The site on this Fic family protein mixes two kinds of chemistry. Its helices expose aromatic and aliphatic side chains among several glutamates, a lysine and an arginine, so a nanobody has to cover a greasy patch while accommodating charges of both signs around it. Every structure here is predicted, and each binding outcome is computed from the modelled interface rather than measured.

Target sequence: MIIPSEEEIIFINKKLGYNTINIGNIEFLTSKLRSMRLGEDEKRNIAKVAGNLWFSLVSLHPFSDGNKRTATEVVRYFLELNNYRLEMPSNGIIYISLKIANGDITLNNLIDIIHSKLVKVK

Starting nanobody: QVQLVESGGGLVQAEGSLRLSCLVSGDTSDFLLRGWYRQAPGKQREFVARITLDGDTNYADSVRGRFTISKDNSKKTLYLQMGSLQPEDTAVYYCRLLYLREYWGQGTQVTVSS

This is the structural model for those sequences.
Amino acid sequence: MIIPSEEEIIFINKKLGYNTINIGNIEFLTSKLRSMRLGEDEKRNIAKVAGNLWFSLVSLHPFSDGNKRTATEVVRYFLELNNYRLEMPSNGIIYISLKIANGDITLNNLIDIIHSKLVKVK
Amino acid sequence: QVQLVESGGGLVQAEGSLRLSCLVSGDTSDFLLRGWYRQAPGKQREFVARITLDGDTNYADSVRGRFTISKDNSKKTLYLQMGSLQPEDTAVYYCRLLYLREYWGQGTQVTVSS
């Protein structure tokens, strides 16, 4: 499993036209991902990491603006690195990001939704 | 503007080898991923290989162990070394840049005869 680096996450945010305001929140997230206990199910493991990326980048507000957009592009990048795609329309992705920002979805429910929409790229 | 020019395609016998090149011109500082995709007649375009800016690689299961993606940043060139070619590898091969924008090359034909 290939996980995006702190530098790659910051790179994505900068190229979307935004600025980093809390590098410590990005370092915390990447440290958490590297220490996660993962099982034998690859698809479930991918969903867990994607869920943590999405949830944390929206919730921790590491950037001055565009946290939701940065989070979704980082998740798409992570999935591409690992030969997965999220089979979800753009309005569904925006809706989920809004639910995360409003506190209307749990991390575990997000992981389950991602898992149900993951497709392995053959 | 970014431009992608593939070369190195052609006709080769089964078990043969080819090296595809993709020359990238323009400002590419905005891309994290480079890759190769292919489209056989009557099929959807499919992933072949990709490489990150840091050099991490990934492959489709159908080509793993036979194909090698690489890049030369000084020459702004992406490569696909294709070995142990089979008739099923016959396709138009495209190079692609992505994250965050997406660009495709024009494609180069690879034909593997039995």

Residues are numbered sequentially along each chain, not by an antibody scheme. Mutations are always in the binder, and each design is compared with the parent, the best design up to that point.

## Design 1: L33F, T52P

The pair gives a large predicted loss, with no reliable docking. In the parent, CDR1's L33 rests against target Y77 and E80, while CDR2's T52 grazes target E8, Y77 and L81. A bulkier ring or a proline-constrained backbone could each spoil the fit.

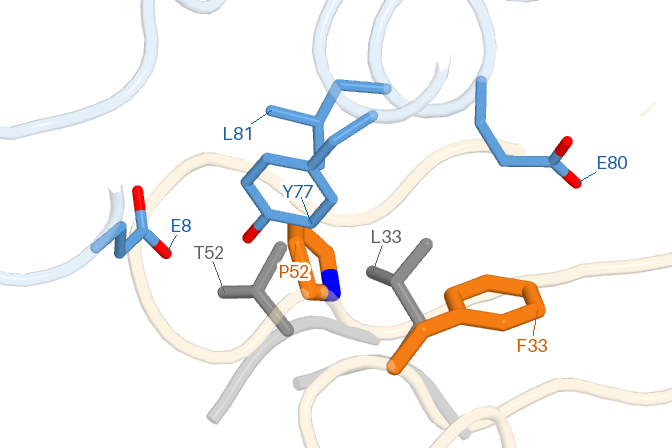
L33F and T52P laid onto the parent's pose near target E8, Y77, E80 and L81, with old side chains gray, new ones orange and target residues blue. These views use one predicted model apiece and draw its polar contacts as dashes; some don't hold up in repeat predictions, and the text doesn't count them.

## Design 2: L98Y

Predicted affinity is about the same. In CDR3, leucine only brushes target E80, whereas tyrosine lies against both Y77 and E80. Binder L33 loses those same partners and framework Y37 loses its hydrogen bond to E80, so contacts seem to be traded rather than added. The parent stays.

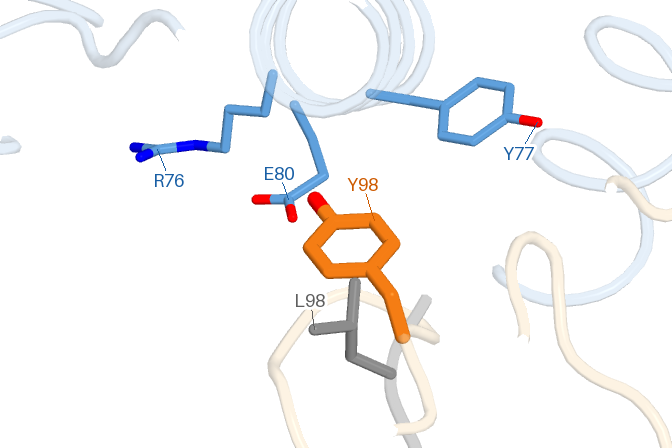
L98Y beside target R76, Y77 and E80.

## Design 3: S29R

This single mutation is predicted to impair binding severely, and the complex no longer models convincingly. S29 in CDR1 lies at the edge of target F11 and K15. Arginine may bring positive charge too close to that lysine.

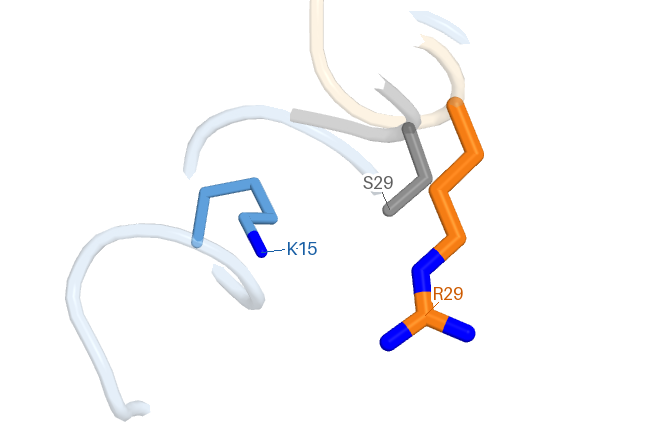
S29R near target K15.

## Design 4: L33I, R50W, L100E

The design comes out far behind in the prediction, without a dependable pose. In the parent, CDR2's R50 forms a salt bridge with target E80 and a hydrogen bond to N83, and CDR3's L100 nestles against target I12, K15, L16 and E73. Tryptophan cannot keep the bridge, and glutamate would put an acid beside E73. Reshaping L33 may also contribute.

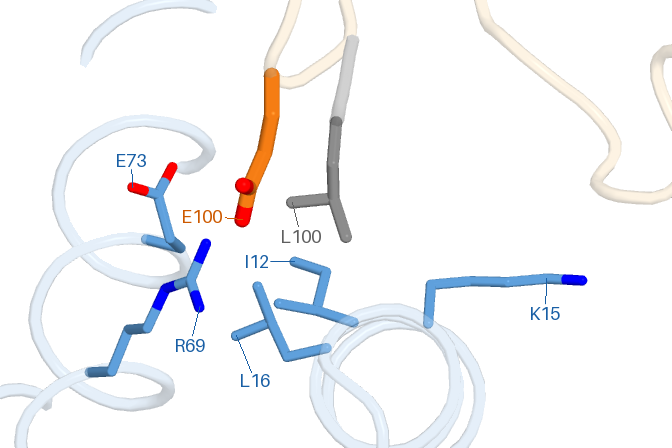
L100E laid onto the parent's pose among target I12, K15, L16, R69 and E73.

## Design 5: R50Q, L98P

Predicted affinity is much lower, and no clear binding mode emerges. Glutamine lacks the charge that pairs R50 with target E80. L98 makes little contact, but proline could distort CDR3, so either mutation may be responsible.

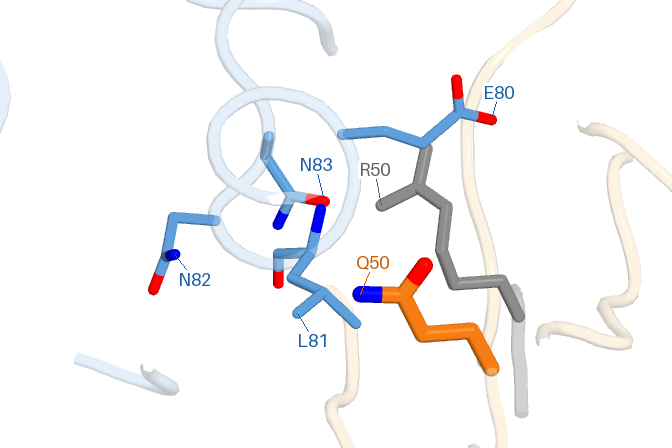
R50Q near target E80, L81, N82 and N83.

## Design 6: Y59L, Y99D

These mutations give a predicted gain. CDR3's Y99 lies along target R76, Y77 and E80; D99 instead forms a salt bridge with target K15, which binder D30 gives up. Binder S29 now hydrogen-bonds to K15, and L53 settles against target E8 and F11. In CDR2, position 59 loses a faint contact with target N83. The new charge pair is a plausible cause, though neither mutation is tested alone. Both carry forward in the new parent.

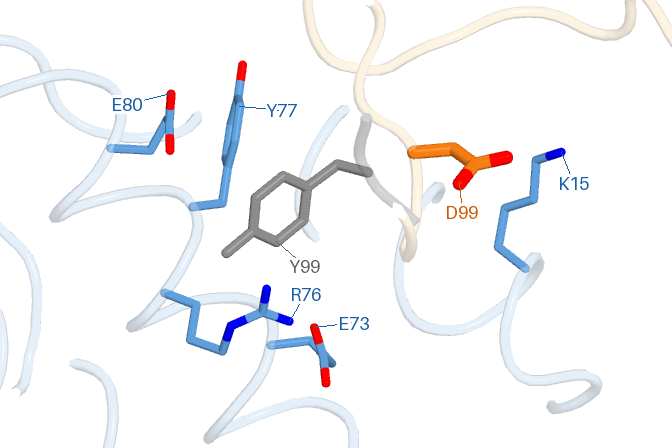
Y99D with target K15, E73, R76, Y77 and E80.

## Design 7: R96K, D99Y

A large predicted loss follows, and the docking becomes uncertain. Both CDR3 residues form salt bridges in the parent, R96 with target E80 and D99 with target K15. Tyrosine removes one, and the shorter lysine may not reproduce the other.

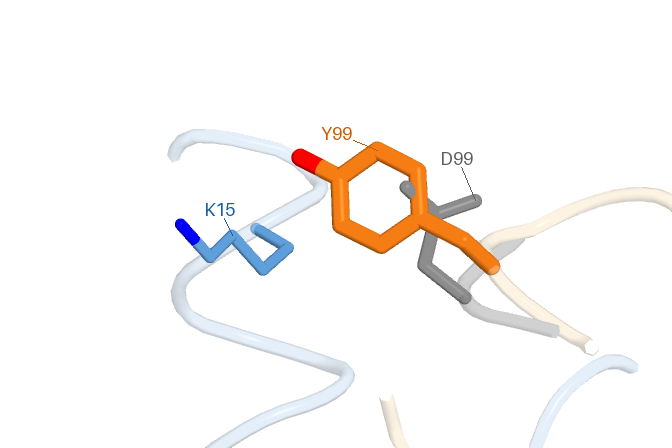
D99Y near target K15.

## Design 8: R34M, D54G, D99Y

This combination comes out behind in the prediction. Y99 touches target F11 and K15 but cannot form the salt bridge. In CDR2, glycine removes an acid from beside target E7 and E8, yet also gives up D54's hydrogen bond to target S5. Position 34 in CDR1 has no lasting contact with either side chain.

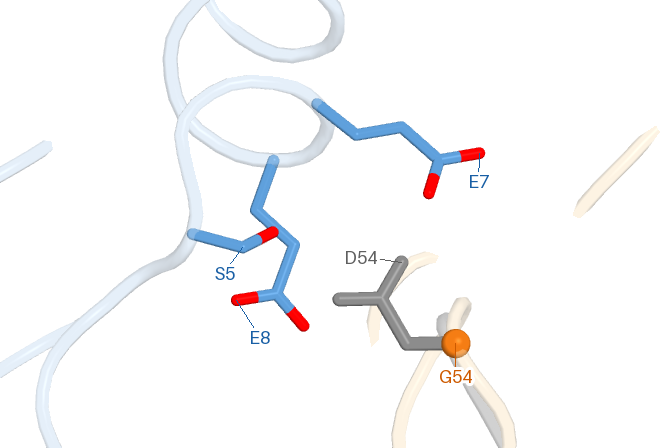
D54G beside target S5, E7 and E8.

## Design 9: D54G, D56I, D99Y

Predicted affinity is lower. G54 loses hold of the target, and I56 in CDR2 only skims target I2. Y99 leans on target K15, and binder D30 regains its bridge to that lysine. The two mutations shared with design 8 are the likely cost, though their effects cannot be separated.

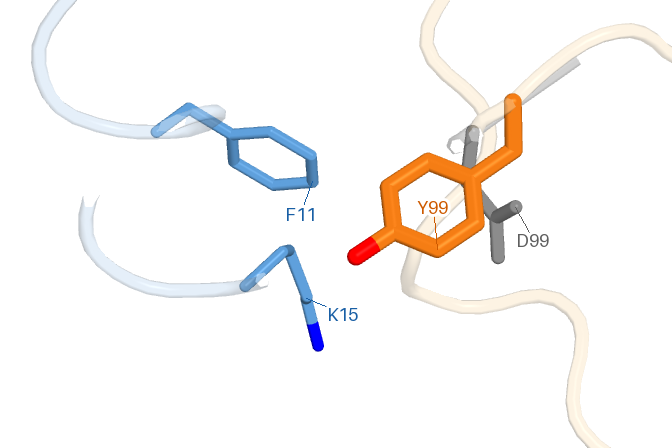
D99Y beside target F11 and K15.

## Design 10: D54R, L100D

The pair is predicted to impair binding greatly, leaving no trustworthy pose. Arginine looks complementary to target E7 and E8, but may be too long for this spot. Any benefit could also be masked by D100, which replaces leucine's contacts with target K15, L16 and E73 with a short, charged group.

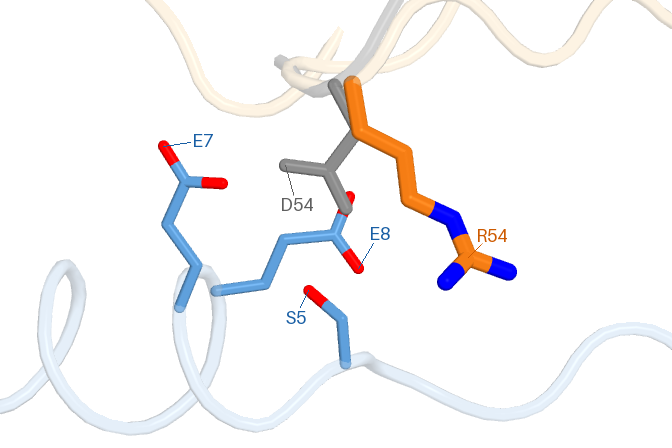
D54R near target S5, E7 and E8.

## Design 11: L32M, L100Y

The prediction puts this design far behind, with no settled binding mode. In the parent, CDR1's L32 fits against target F11, I12 and Y77, and L100 covers the neighbouring L16. Both replacements are largely nonpolar, suggesting that shape matters at one or both positions.

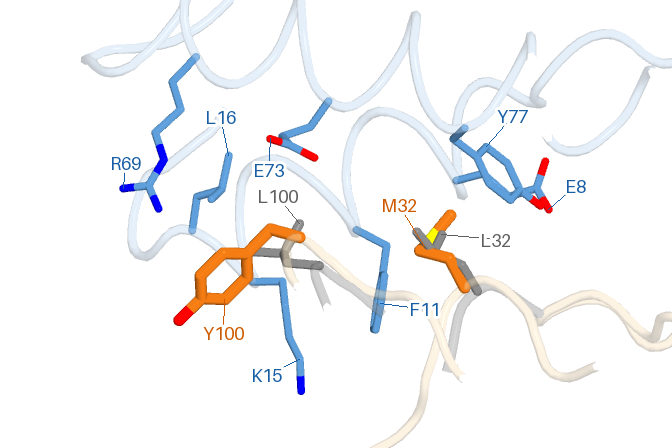
L32M and L100Y among target E8, F11, K15, L16, R69, E73 and Y77.

## Design 12: D54S

On its own, this mutation is predicted to improve binding. D54 hydrogen-bonds to target S5 but sits close to the like charges of E7 and E8. Serine keeps the S5 bond and adds side-chain and backbone bonds to E8, which binder T52 now also engages. The hydroxyl probably relieves repulsion while supplying a donor that glycine lacks. This becomes the parent.

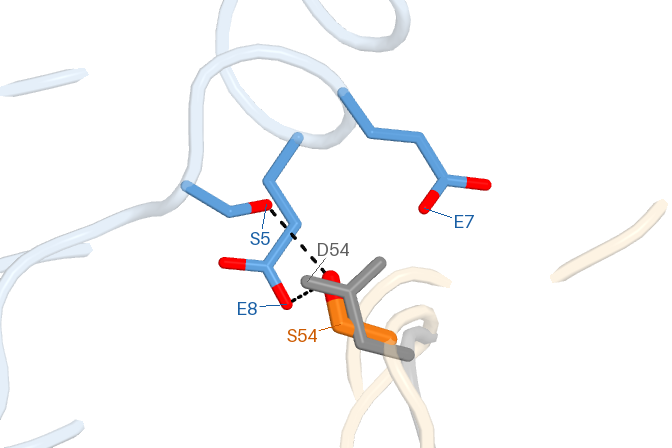
D54S with target S5, E7 and E8.

## Design 13: L53T, S54P, L100F

Predicted affinity is far lower. T53 gives up leucine's contacts with target E7, E8 and F11, and P54 has neither a hydroxyl nor a backbone NH to offer S5 and E8. F100 keeps leucine's partners and adds a backbone hydrogen bond to target R76, so the damage seems more likely to lie in CDR2.

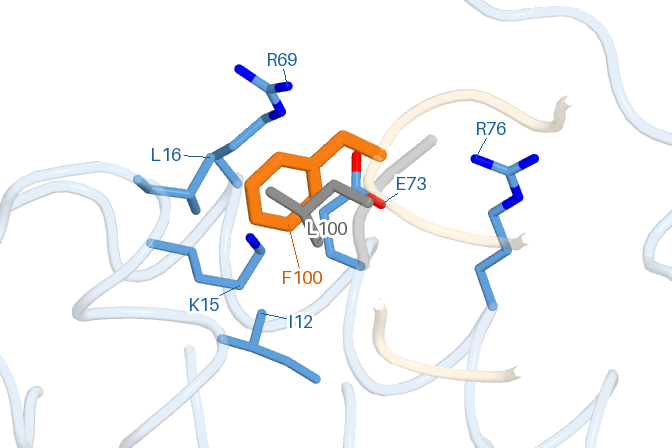
L100F among target I12, K15, L16, R69, E73 and R76.

## Design 14: L32Q, L100K

The result is a large predicted loss, and the nanobody docks differently. L32 contacts target E8, F11, I12 and Y77, but Q32 retains only F11. K100 loses all of leucine's steady contacts. Making both residues polar probably removes the anchors that set the pose.

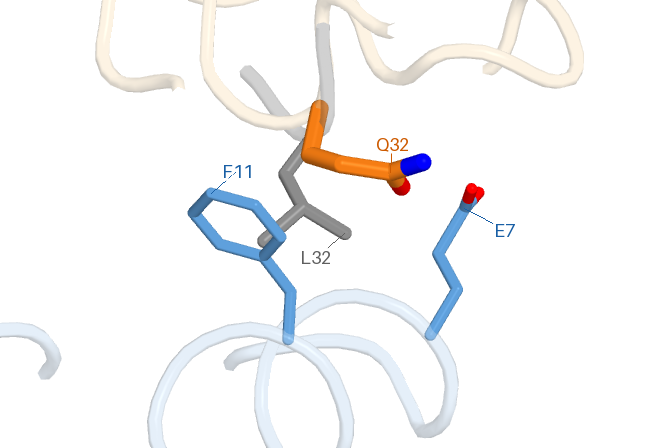
L32Q near target E7 and F11, with the parent laid onto the new pose.

## Design 15: L98Y

On this parent too, the prediction is essentially unchanged. Tyrosine turns light contacts with target Y77 and E80 into fuller ones, but binder L33 loses E80, and the hydrogen bonds from L32 to Y77 and T52 to E8 disappear. The parent stays.

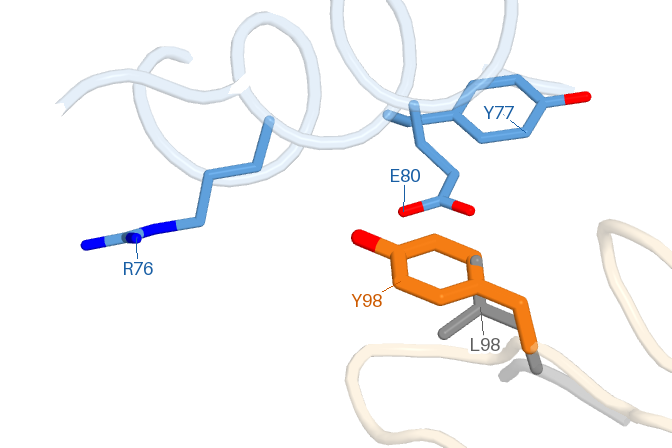
L98Y near target R76, Y77 and E80.

## Design 16: S29F, T57I, L98Y

Together these come out ahead in the prediction. Y98 rests against target Y77, and binder S54 gains a hydrogen bond to target E7. Neither F29 in CDR1 nor I57 in CDR2 holds a steady target contact. Since L98Y alone makes no clear difference, one or both may help indirectly, but the contacts do not explain how. All three carry forward.

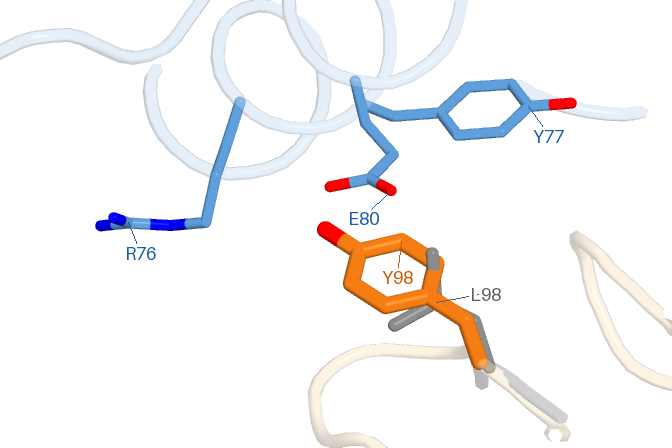
L98Y with target R76, Y77 and E80.

## Design 17: D30F, L33H, D99W

This set brings a large predicted loss. In CDR1, F30 reaches target F11 and K15, and H33 adds a hydrogen bond to target E80. W99 covers target F11, I12 and K15 but forfeits the salt bridge. Binder T52 and S54 also lose hydrogen bonds to target E7 or E8. The extra aromatic contact apparently fails to repay those polar interactions.

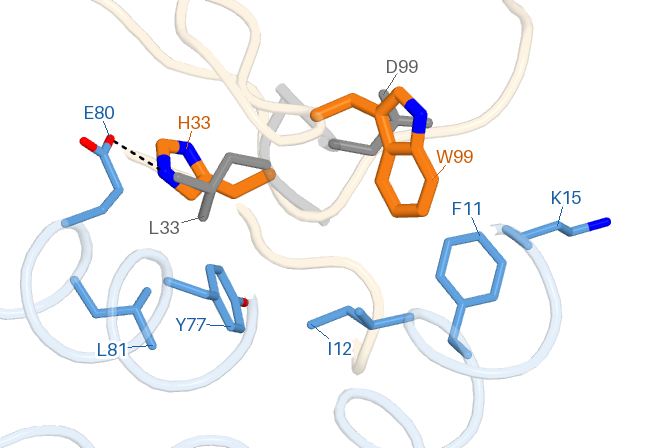
L33H and D99W among target F11, I12, K15, Y77, E80 and L81.

## What the target wants

Design 16 is the best overall, with a confidently modelled interface and much higher predicted affinity than the start. It carries S29F, D54S, T57I, Y59L, L98Y and Y99D.

Final nanobody: QVQLVESGGGLVQAEGSLRLSCLVSGDTFDFLLRGWYRQAPGKQREFVARITLSGDINLADSVRGRFTISKDNSKKTLYLQMGSLQPEDTAVYYCRLYDLREYWGQGTQVTVSS

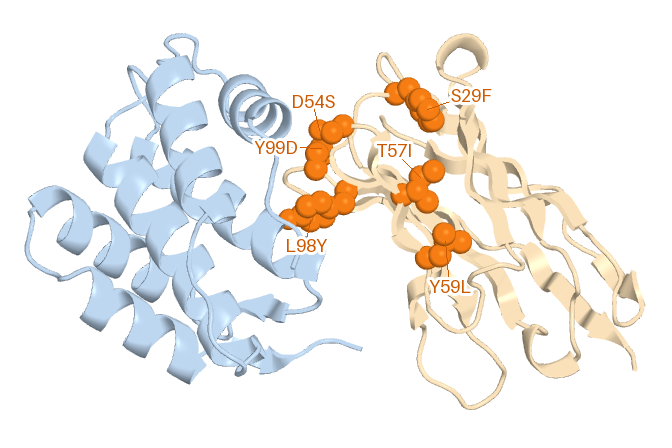
The final complex, with the target pale blue, the binder pale orange and side chains that differ from the start as orange spheres.

The predictions favor leucines over the nonpolar patch: binder L32 against target F11, I12 and Y77, L33 against Y77, L53 against E8 and F11, and L100 against K15, L16 and E73. Every design replacing one of them falls far behind, although always with other mutations present.

Around the patch, they favor opposite charges, with binder R96 facing target E80 and D99 facing K15. Binder R50 appears worth keeping, and finishes against target L81. Beside target E7 and E8, small neutral hydrogen-bond donors suit binder positions 52 and 54, and D54S is the only predicted gain traced to one mutation. Tyrosine is tolerated at 98.

The predictions argue against an acid at 54 and arginine at 29. Less certainly, they disfavor prolines in the contact loops, charged or polar replacements for the leucines, and exchanging D99's salt bridge for aromatic bulk.